Biochemist: The target is the PGDYG protein from Roseateles asaccharophilus, or possibly one domain of it.

Target sequence: MSGPPVPLRFRARAEAGFVLSPAQYPALRRVRKRPVEVMVEPVLRPLQLQTPEGPLQLLPGDVILDDGDGRRWGMSRAQLMRRYDCLDPSGQRWRSRPLQAQALQPAQAFEVQLFLHQSALLQGQPDDWLLDYGDGSLGVVAGDVFALSYEILEESV

Starting antibody Fv: VH: QVQLQQSAAELARPGASVKMSCKASGYDVTSNSMHWVKQRPGQGLEWIGYILLVEGKAEYNQNFKDKTTLTADKSSSTAYMQLNSLTSEDSAVYYCARFRFRYGLDYWGQGTLVTVSA VL: DIVLTQSPASLAVSLGQRATISCRASESVVLFEISKMNWFQQTPGQPPKLLIYGASNLYSGVPARFSGSGSGTDFSLNIHPMEEDDTAMYFCQQSKNTPVTFGGGTKLEIK

Predicted starting complex, target first:
Amino acid sequence: MSGPPVPLRFRARAEAGFVLSPAQYPALRRVRKRPVEVMVEPVLRPLQLQTPEGPLQLLPGDVILDDGDGRRWGMSRAQLMRRYDCLDPSGQRWRSRPLQAQALQPAQAFEVQLFLHQSALLQGQPDDWLLDYGDGSLGVVAGDVFALSYEILEESV
Amino acid sequence: QVQLQQSAAELARPGASVKMSCKASGYDVTSNSMHWVKQRPGQGLEWIGYILLVEGKAEYNQNFKDKTTLTADKSSSTAYMQLNSLTSEDSAVYYCARFRFRYGLDYWGQGTLVTVSA
Amino acid sequence: DIVLTQSPASLAVSLGQRATISCRASESVVLFEISKMNWFQQTPGQPPKLLIYGASNLYSGVPARFSGSGSGTDFSLNIHPMEEDDTAMYFCQQSKNTPVTFGGGTKLEIK
């Protein structure tokens, strides 16, 4: 009753598979990534990428993605190769694969603890979506970006 | 099964143009670029450029920018290459090839022979 | 442009022996921690066929007597044991940068 509210927190894990259970979170939605073309820049030395959801620590071998509309984010090389197809030999132009994921809109502020290498604590706003990619990783996607980037599937999770 | 079916050999005169085709099947052409490579008799391989079949966007080796035009017909999964202002230096076999980032140019068409003679 | 220098230009190897072909790049061909160096075999009248990708990985359907090694700028293709069917032209190719470039080729034949 009194005291500061405890933040809603989700934790990514090393083990592959979905982190969130439909039994625990009946509001989970199955989603599919819309085709999105991005420019990709390799990370050559350690850096911190500032994002609206918080700072993201990137190491050599990681990548920065840029959608051409001023949105930039980071991921590991393994995640890039799993989620995107490369369009050009120089590795600059990529297109998202139509992979399926689970998504939850908590409708409140929340935090996401990323796993290991890109370990960070990301902040989600009430309109933001929590993405569960099925490989142990989690992400935070702004509500307006989600509407442009993901298709909600009618099938239950 | 992947197939890249190229059009038949071309015989042309200097100054003319020729247009050849490469029809793709057996894989998702929307996620891959189609590349073109030149090989003159007894010589090495020269990369010409690529085209994205779904969007028709092309990128060229600067050495071929004024010689070649790459186009595509998305509905038939077919890429085209036109050679302009032909000279004897353009006599070669021209290949189309699929690009995948992990493997490079991992599948090639059978080639189209272009012969330029007076 | 990344220049690939193959050596030797011609090589004759006895059946059952080892053939080694070298390829040196004018600059690193590493992209996303992958060596973007590939090897191709081409017999007369045929398109090139991919043998090795990512410097050392055997492409599907390629006999295990083919192997690749190297990183950064210095790469080798090895064929052991040499068989009659291995008489062909061999090319290295980088796909790190556009323009995509090829080595000048090595003609391999039975001694």

Where is the site?

Structural biologist: It centres on the target's Leu87–Gly91 loop, flanked by strands carrying Asp85, Arg93 and Arg95, with helical Arg77 and Met81 nearby. Numbering is sequential along each chain. All structures and outcomes here are computed, not measured.

Biochemist: The first round is heavy-chain Ser31→Leu + Ser33→Gly + Phe99→Leu. On the target, the serines hydrogen-bond to Asp85 and the Leu87 backbone, respectively, and Phe99 rests against Asp88 and Pro89. True or false: this variant binds less tightly than the start.

Structural biologist: True, as predicted, and no reliable pose emerges. Losing two hydroxyls and a ring could explain it, but the swaps aren't separated.

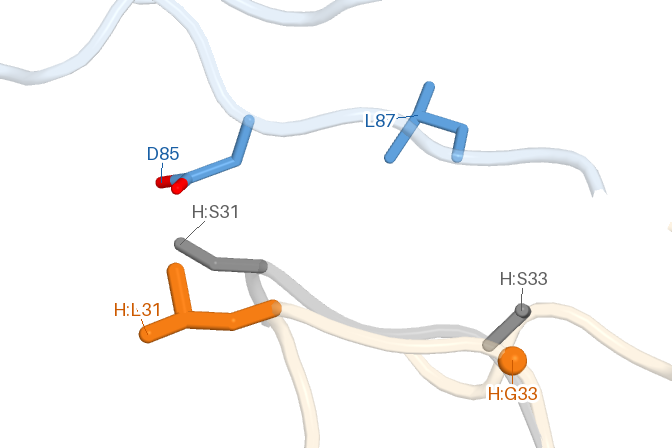
Heavy-chain Ser31→Leu + Ser33→Gly near target Asp85 and Leu87, with old side chains gray, new ones orange and target residues blue. Here and below, any dashes link polar atoms that lie close in one sampled model; a bond that most other predictions lack is treated as absent in the text.

Biochemist: Heavy-chain Ser31→Asp + Ser33→Ala + Gly104→Pro changes those same serines and a glycine with no stable target contact. Harmful or helpful?

Structural biologist: Harmful, the prediction says, with the pose uncertain. Asp31 might repel target Asp85, alanine lacks a hydroxyl, and proline could distort CDR-H3.

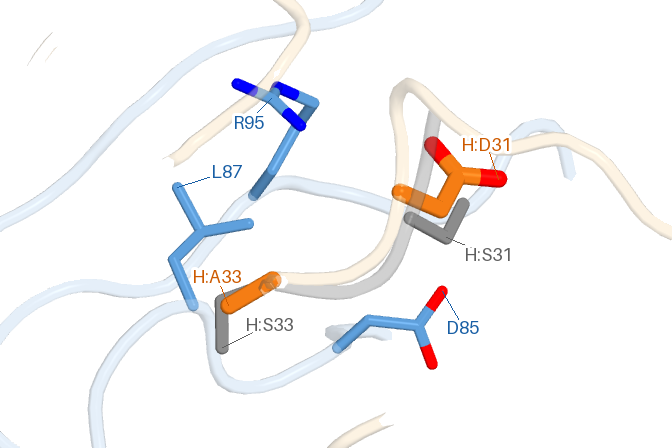
Heavy-chain Ser31→Asp + Ser33→Ala near target Asp85, Leu87 and Arg95.

Biochemist: Heavy-chain Phe101 lies against target Met81, Cys86 and Trp94. Assume Phe101→Ser alone. Is binding predicted to drop?

Structural biologist: Yes, and the model finds no convincing placement. Small, polar serine probably leaves that hydrophobic patch uncovered.

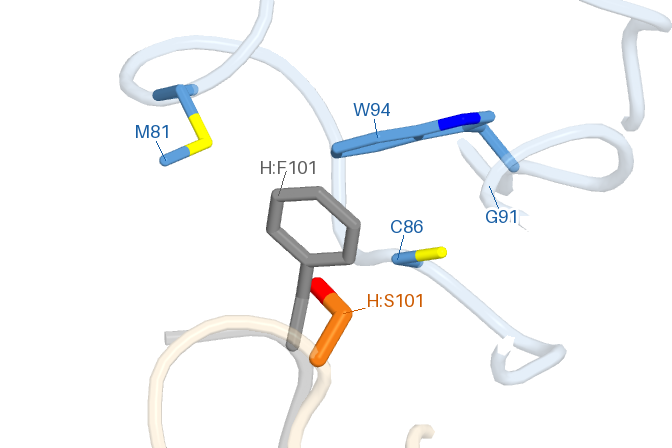
Heavy-chain Phe101→Ser overlaid on the earlier pose, by target Met81, Cys86 and Trp94.

Biochemist: Next is heavy-chain Leu53→Pro + light-chain Phe32→Trp. Leu53 makes no lasting contact; Phe32 touches target Val40, Pro42, Val63 and Arg77. Is this variant worse?

Structural biologist: No, it's predicted to be better, and both swaps stay. Trp32 keeps those contacts and a backbone hydrogen bond to Arg77, adding target Leu80, Gly91 and Trp94. The larger ring plausibly fills this mostly nonpolar surface better, though Pro53 could contribute through loop shape.

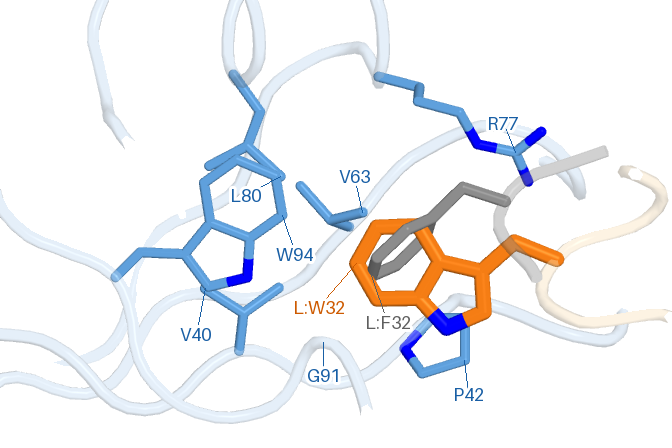
Light-chain Phe32→Trp among target Val40, Pro42, Val63, Arg77, Leu80 and Trp94.

Biochemist: Heavy-chain Leu52, in CDR-H2, leans on target Leu87. Does Leu52→Asp reduce binding relative to the best design so far?

Structural biologist: No, predicted binding increases, so it's kept. Asp52 still touches Leu87 and gains a salt bridge to target Arg95, which apparently outweighs having target Glu37's negative charge nearby.

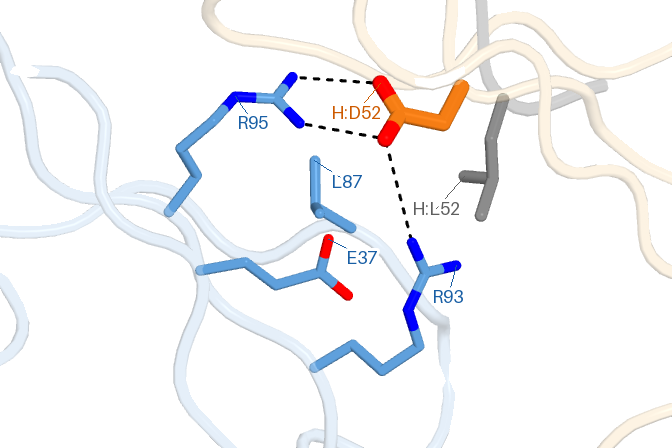
Heavy-chain Leu52→Asp near target Glu37, Leu87, Arg93 and Arg95.

Biochemist: Consider heavy-chain Tyr50→Arg + Phe99→Tyr + Arg102→Gly. Tyr50 contacts target Asp88 and Pro89 and hydrogen-bonds to Arg93, Phe99 lines target Cys86 through Pro89, and Arg102 grazes target Met81. Does this at least match the best design so far?

Structural biologist: No, it falls far short in the prediction, without a trustworthy pose. Arg50 may repel target Arg93, though the other swaps could matter too.

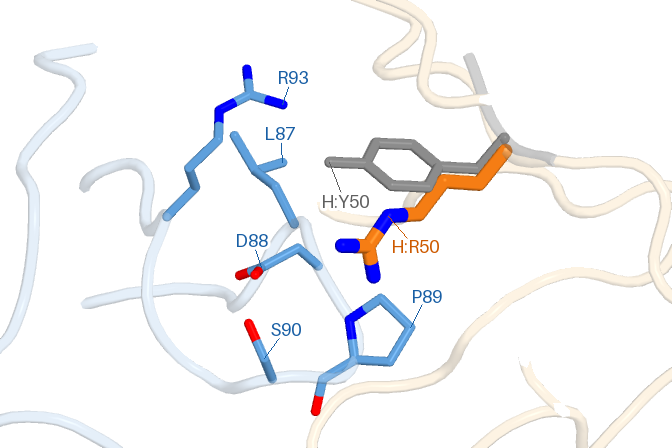
Heavy-chain Tyr50→Arg overlaid on the earlier pose, by target Asp88, Pro89 and Arg93.

Biochemist: Now heavy-chain Val54→Ile + Phe101→Leu + light-chain Leu31→Phe. The old residues touch the target's Arg95, Met81 patch and Ser90, respectively. True or false: binding weakens.

Structural biologist: True, it's predicted to be much weaker, and the pose is unresolved. Leucine may cover less of the patch, or the two bulkier residues may crowd their neighbours.

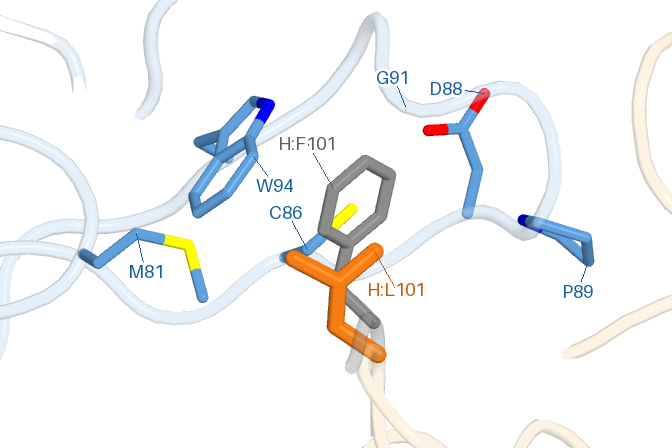
Heavy-chain Phe101→Leu near target Met81, Cys86 and Trp94.

Biochemist: Heavy-chain Tyr50→Arg + Phe99→Asp + light-chain Val100→Ile changes three residues that touch target Pro89. Helpful or harmful?

Structural biologist: Very harmful, by the calculation, with no dependable pose. Charges replace two rings around the target loop, and Asp99 might repel target Asp88.

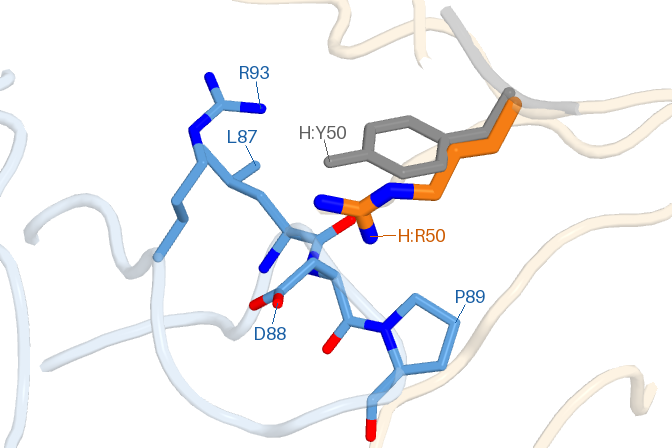
Heavy-chain Tyr50→Arg overlaid on the earlier pose, beside target Leu87, Asp88, Pro89 and Arg93.

Biochemist: Assume heavy-chain Thr30→Asn + light-chain Lys96→Arg. Thr30's backbone hydrogen-bonds to target Arg95, while Lys96 brushes target Pro89 and Ser90. Does predicted binding drop?

Structural biologist: No, it stays about level, and neither swap is adopted. The contacts persist, presumably because one uses the backbone and the others are marginal.

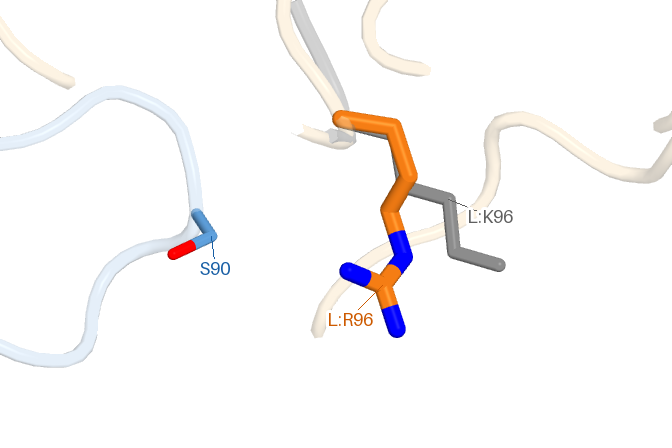
Light-chain Lys96→Arg near target Ser90.

Biochemist: Take heavy-chain Tyr50→Asp + Asp52→Glu + Phe101→Leu. Tyr50 meets the target's loop and Arg93, Asp52 its Arg95, and Phe101 its hydrophobic patch. Is this variant worse?

Structural biologist: Yes, far worse as modelled, and it can't be placed confidently. Losing two aromatic rings may cost too much packing, and longer Glu52 might disturb the salt bridge.

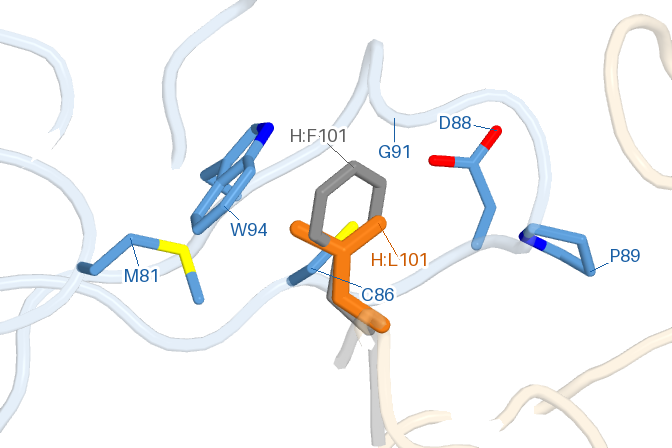
Heavy-chain Phe101→Leu beside target Met81, Cys86, Gly91 and Trp94.

Biochemist: In heavy-chain Val54→Gly + Arg100→Val + light-chain Pro99→Ser, only Val54 has a steady contact, with target Arg95. Does this reduce binding?

Structural biologist: No, computed binding rises, and all three carry forward. Gly54 hardly reaches Arg95, but heavy-chain Tyr50 and light-chain Thr98 gain hydrogen bonds to target Asp88. The loops may settle differently; no single swap can be credited.

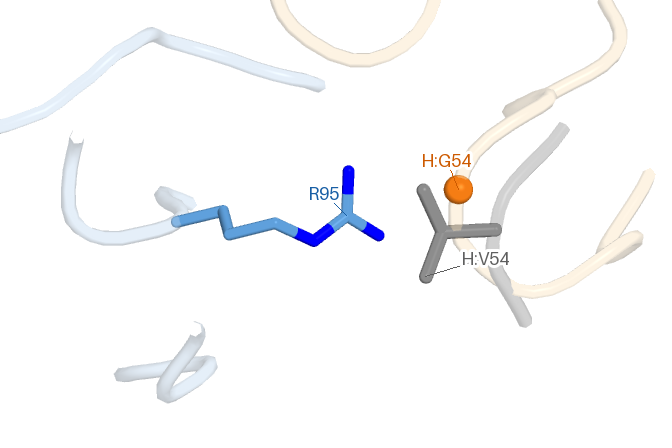
Heavy-chain Val54→Gly near target Arg95.

Biochemist: Heavy-chain Gly54→Gln + light-chain Lys96→Tyr replaces residues that only skim the target, at Arg95 and at Pro89 and Ser90. Does it clear the bar of the best design so far?

Structural biologist: No, it's predicted to fall well below. Gln54 presses against Arg95 and Tyr96 stays peripheral, while both hydrogen bonds to target Asp88 vanish. Added bulk may shift the loops.

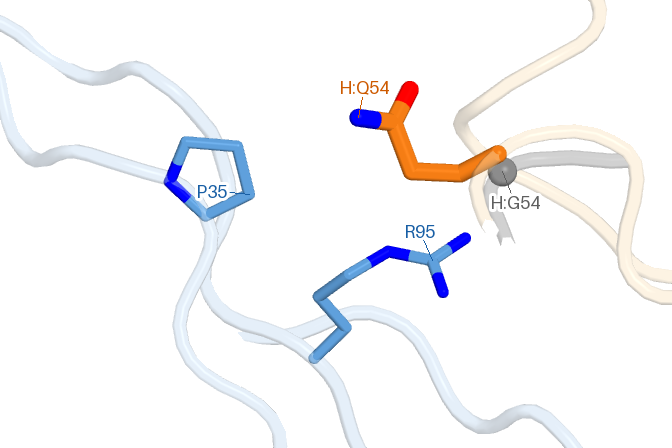
Heavy-chain Gly54→Gln near target Pro35 and Arg95.

Biochemist: Heavy-chain Phe99→Ile + Phe101→Val alters the CDR-H3 rings covering the target's loop and hydrophobic patch. True or false: it binds less tightly.

Structural biologist: True, far less in the prediction, with no credible pose. Hydrophobicity alone seems insufficient; smaller branched side chains probably can't replace broad rings.

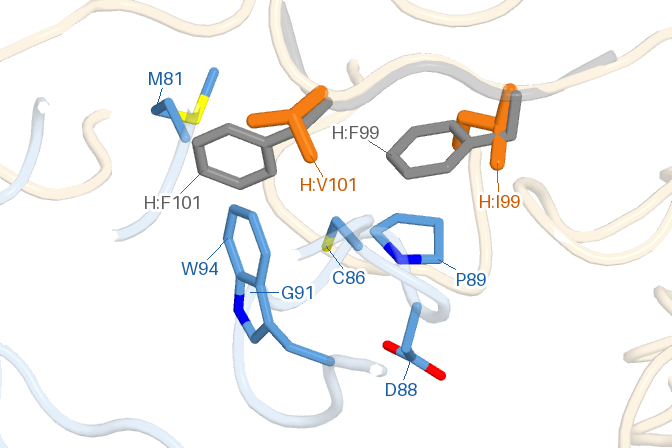
Heavy-chain Phe99→Ile + Phe101→Val overlaid on the earlier pose, by target Met81, Cys86, Pro89 and Trp94.

Biochemist: Then heavy-chain Ser33→Thr + Glu55→Asp + Arg102→Glu. On the target, Ser33 hydrogen-bonds to the Leu87 backbone, Glu55 now only grazes Glu37 and Arg95, and Arg102 brushes Met81. Harmful or helpful?

Structural biologist: Helpful, according to the model, and all are kept. Thr33 retains the hydrogen bond and adds packing against Leu87. Asp55 forms salt bridges with target Arg93 and Arg95, despite nearby Glu37, while Glu102 has no stable contact. Extra packing and charge pairing may both contribute.

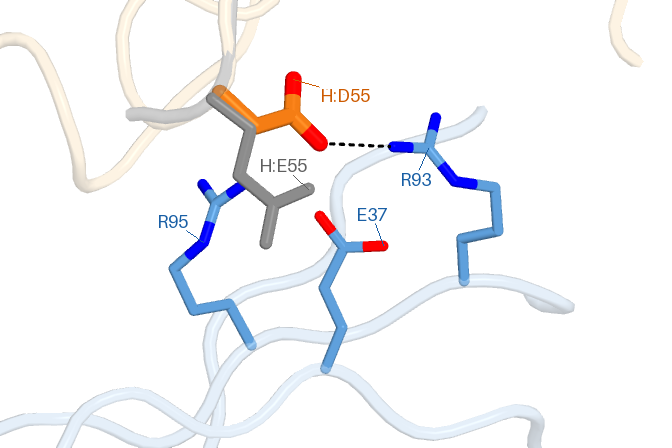
Heavy-chain Glu55→Asp near target Glu37, Arg93 and Arg95.

Biochemist: Which design comes out best overall?

Structural biologist: That one, predicted to bind far better than the start, with a confidently modelled interface.

Final sequence: VH: QVQLQQSAAELARPGASVKMSCKASGYDVTSNTMHWVKQRPGQGLEWIGYIDPGDGKAEYNQNFKDKTTLTADKSSSTAYMQLNSLTSEDSAVYYCARFVFEYGLDYWGQGTLVTVSA VL: DIVLTQSPASLAVSLGQRATISCRASESVVLWEISKMNWFQQTPGQPPKLLIYGASNLYSGVPARFSGSGSGTDFSLNIHPMEEDDTAMYFCQQSKNTSVTFGGGTKLEIK

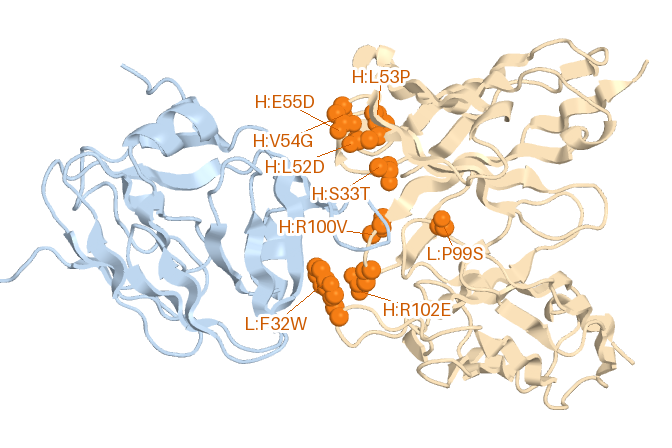
The final complex, with the target pale blue, the binder pale orange and side chains that differ from the start as orange spheres.

Biochemist: So what does this target want?

Structural biologist: The predictions favor broad rings on its nonpolar surfaces: heavy-chain Phe101 at target Met81 and Trp94, heavy-chain Phe99 along the loop, and light-chain Trp32 at target Val40, Val63 and Leu80. Target Arg93 and Arg95 suit short acids, heavy-chain Asp52 and Asp55. The loop takes hydrogen bonds from heavy-chain Thr33 and Tyr50 and light-chain Thr98.

They disfavor shrinking heavy-chain Phe101. Less certainly, since those swaps came in groups, avoid replacing heavy-chain Phe99, putting a charge at heavy-chain 50, removing the hydroxyl at heavy-chain 33 or adding bulk at heavy-chain 54.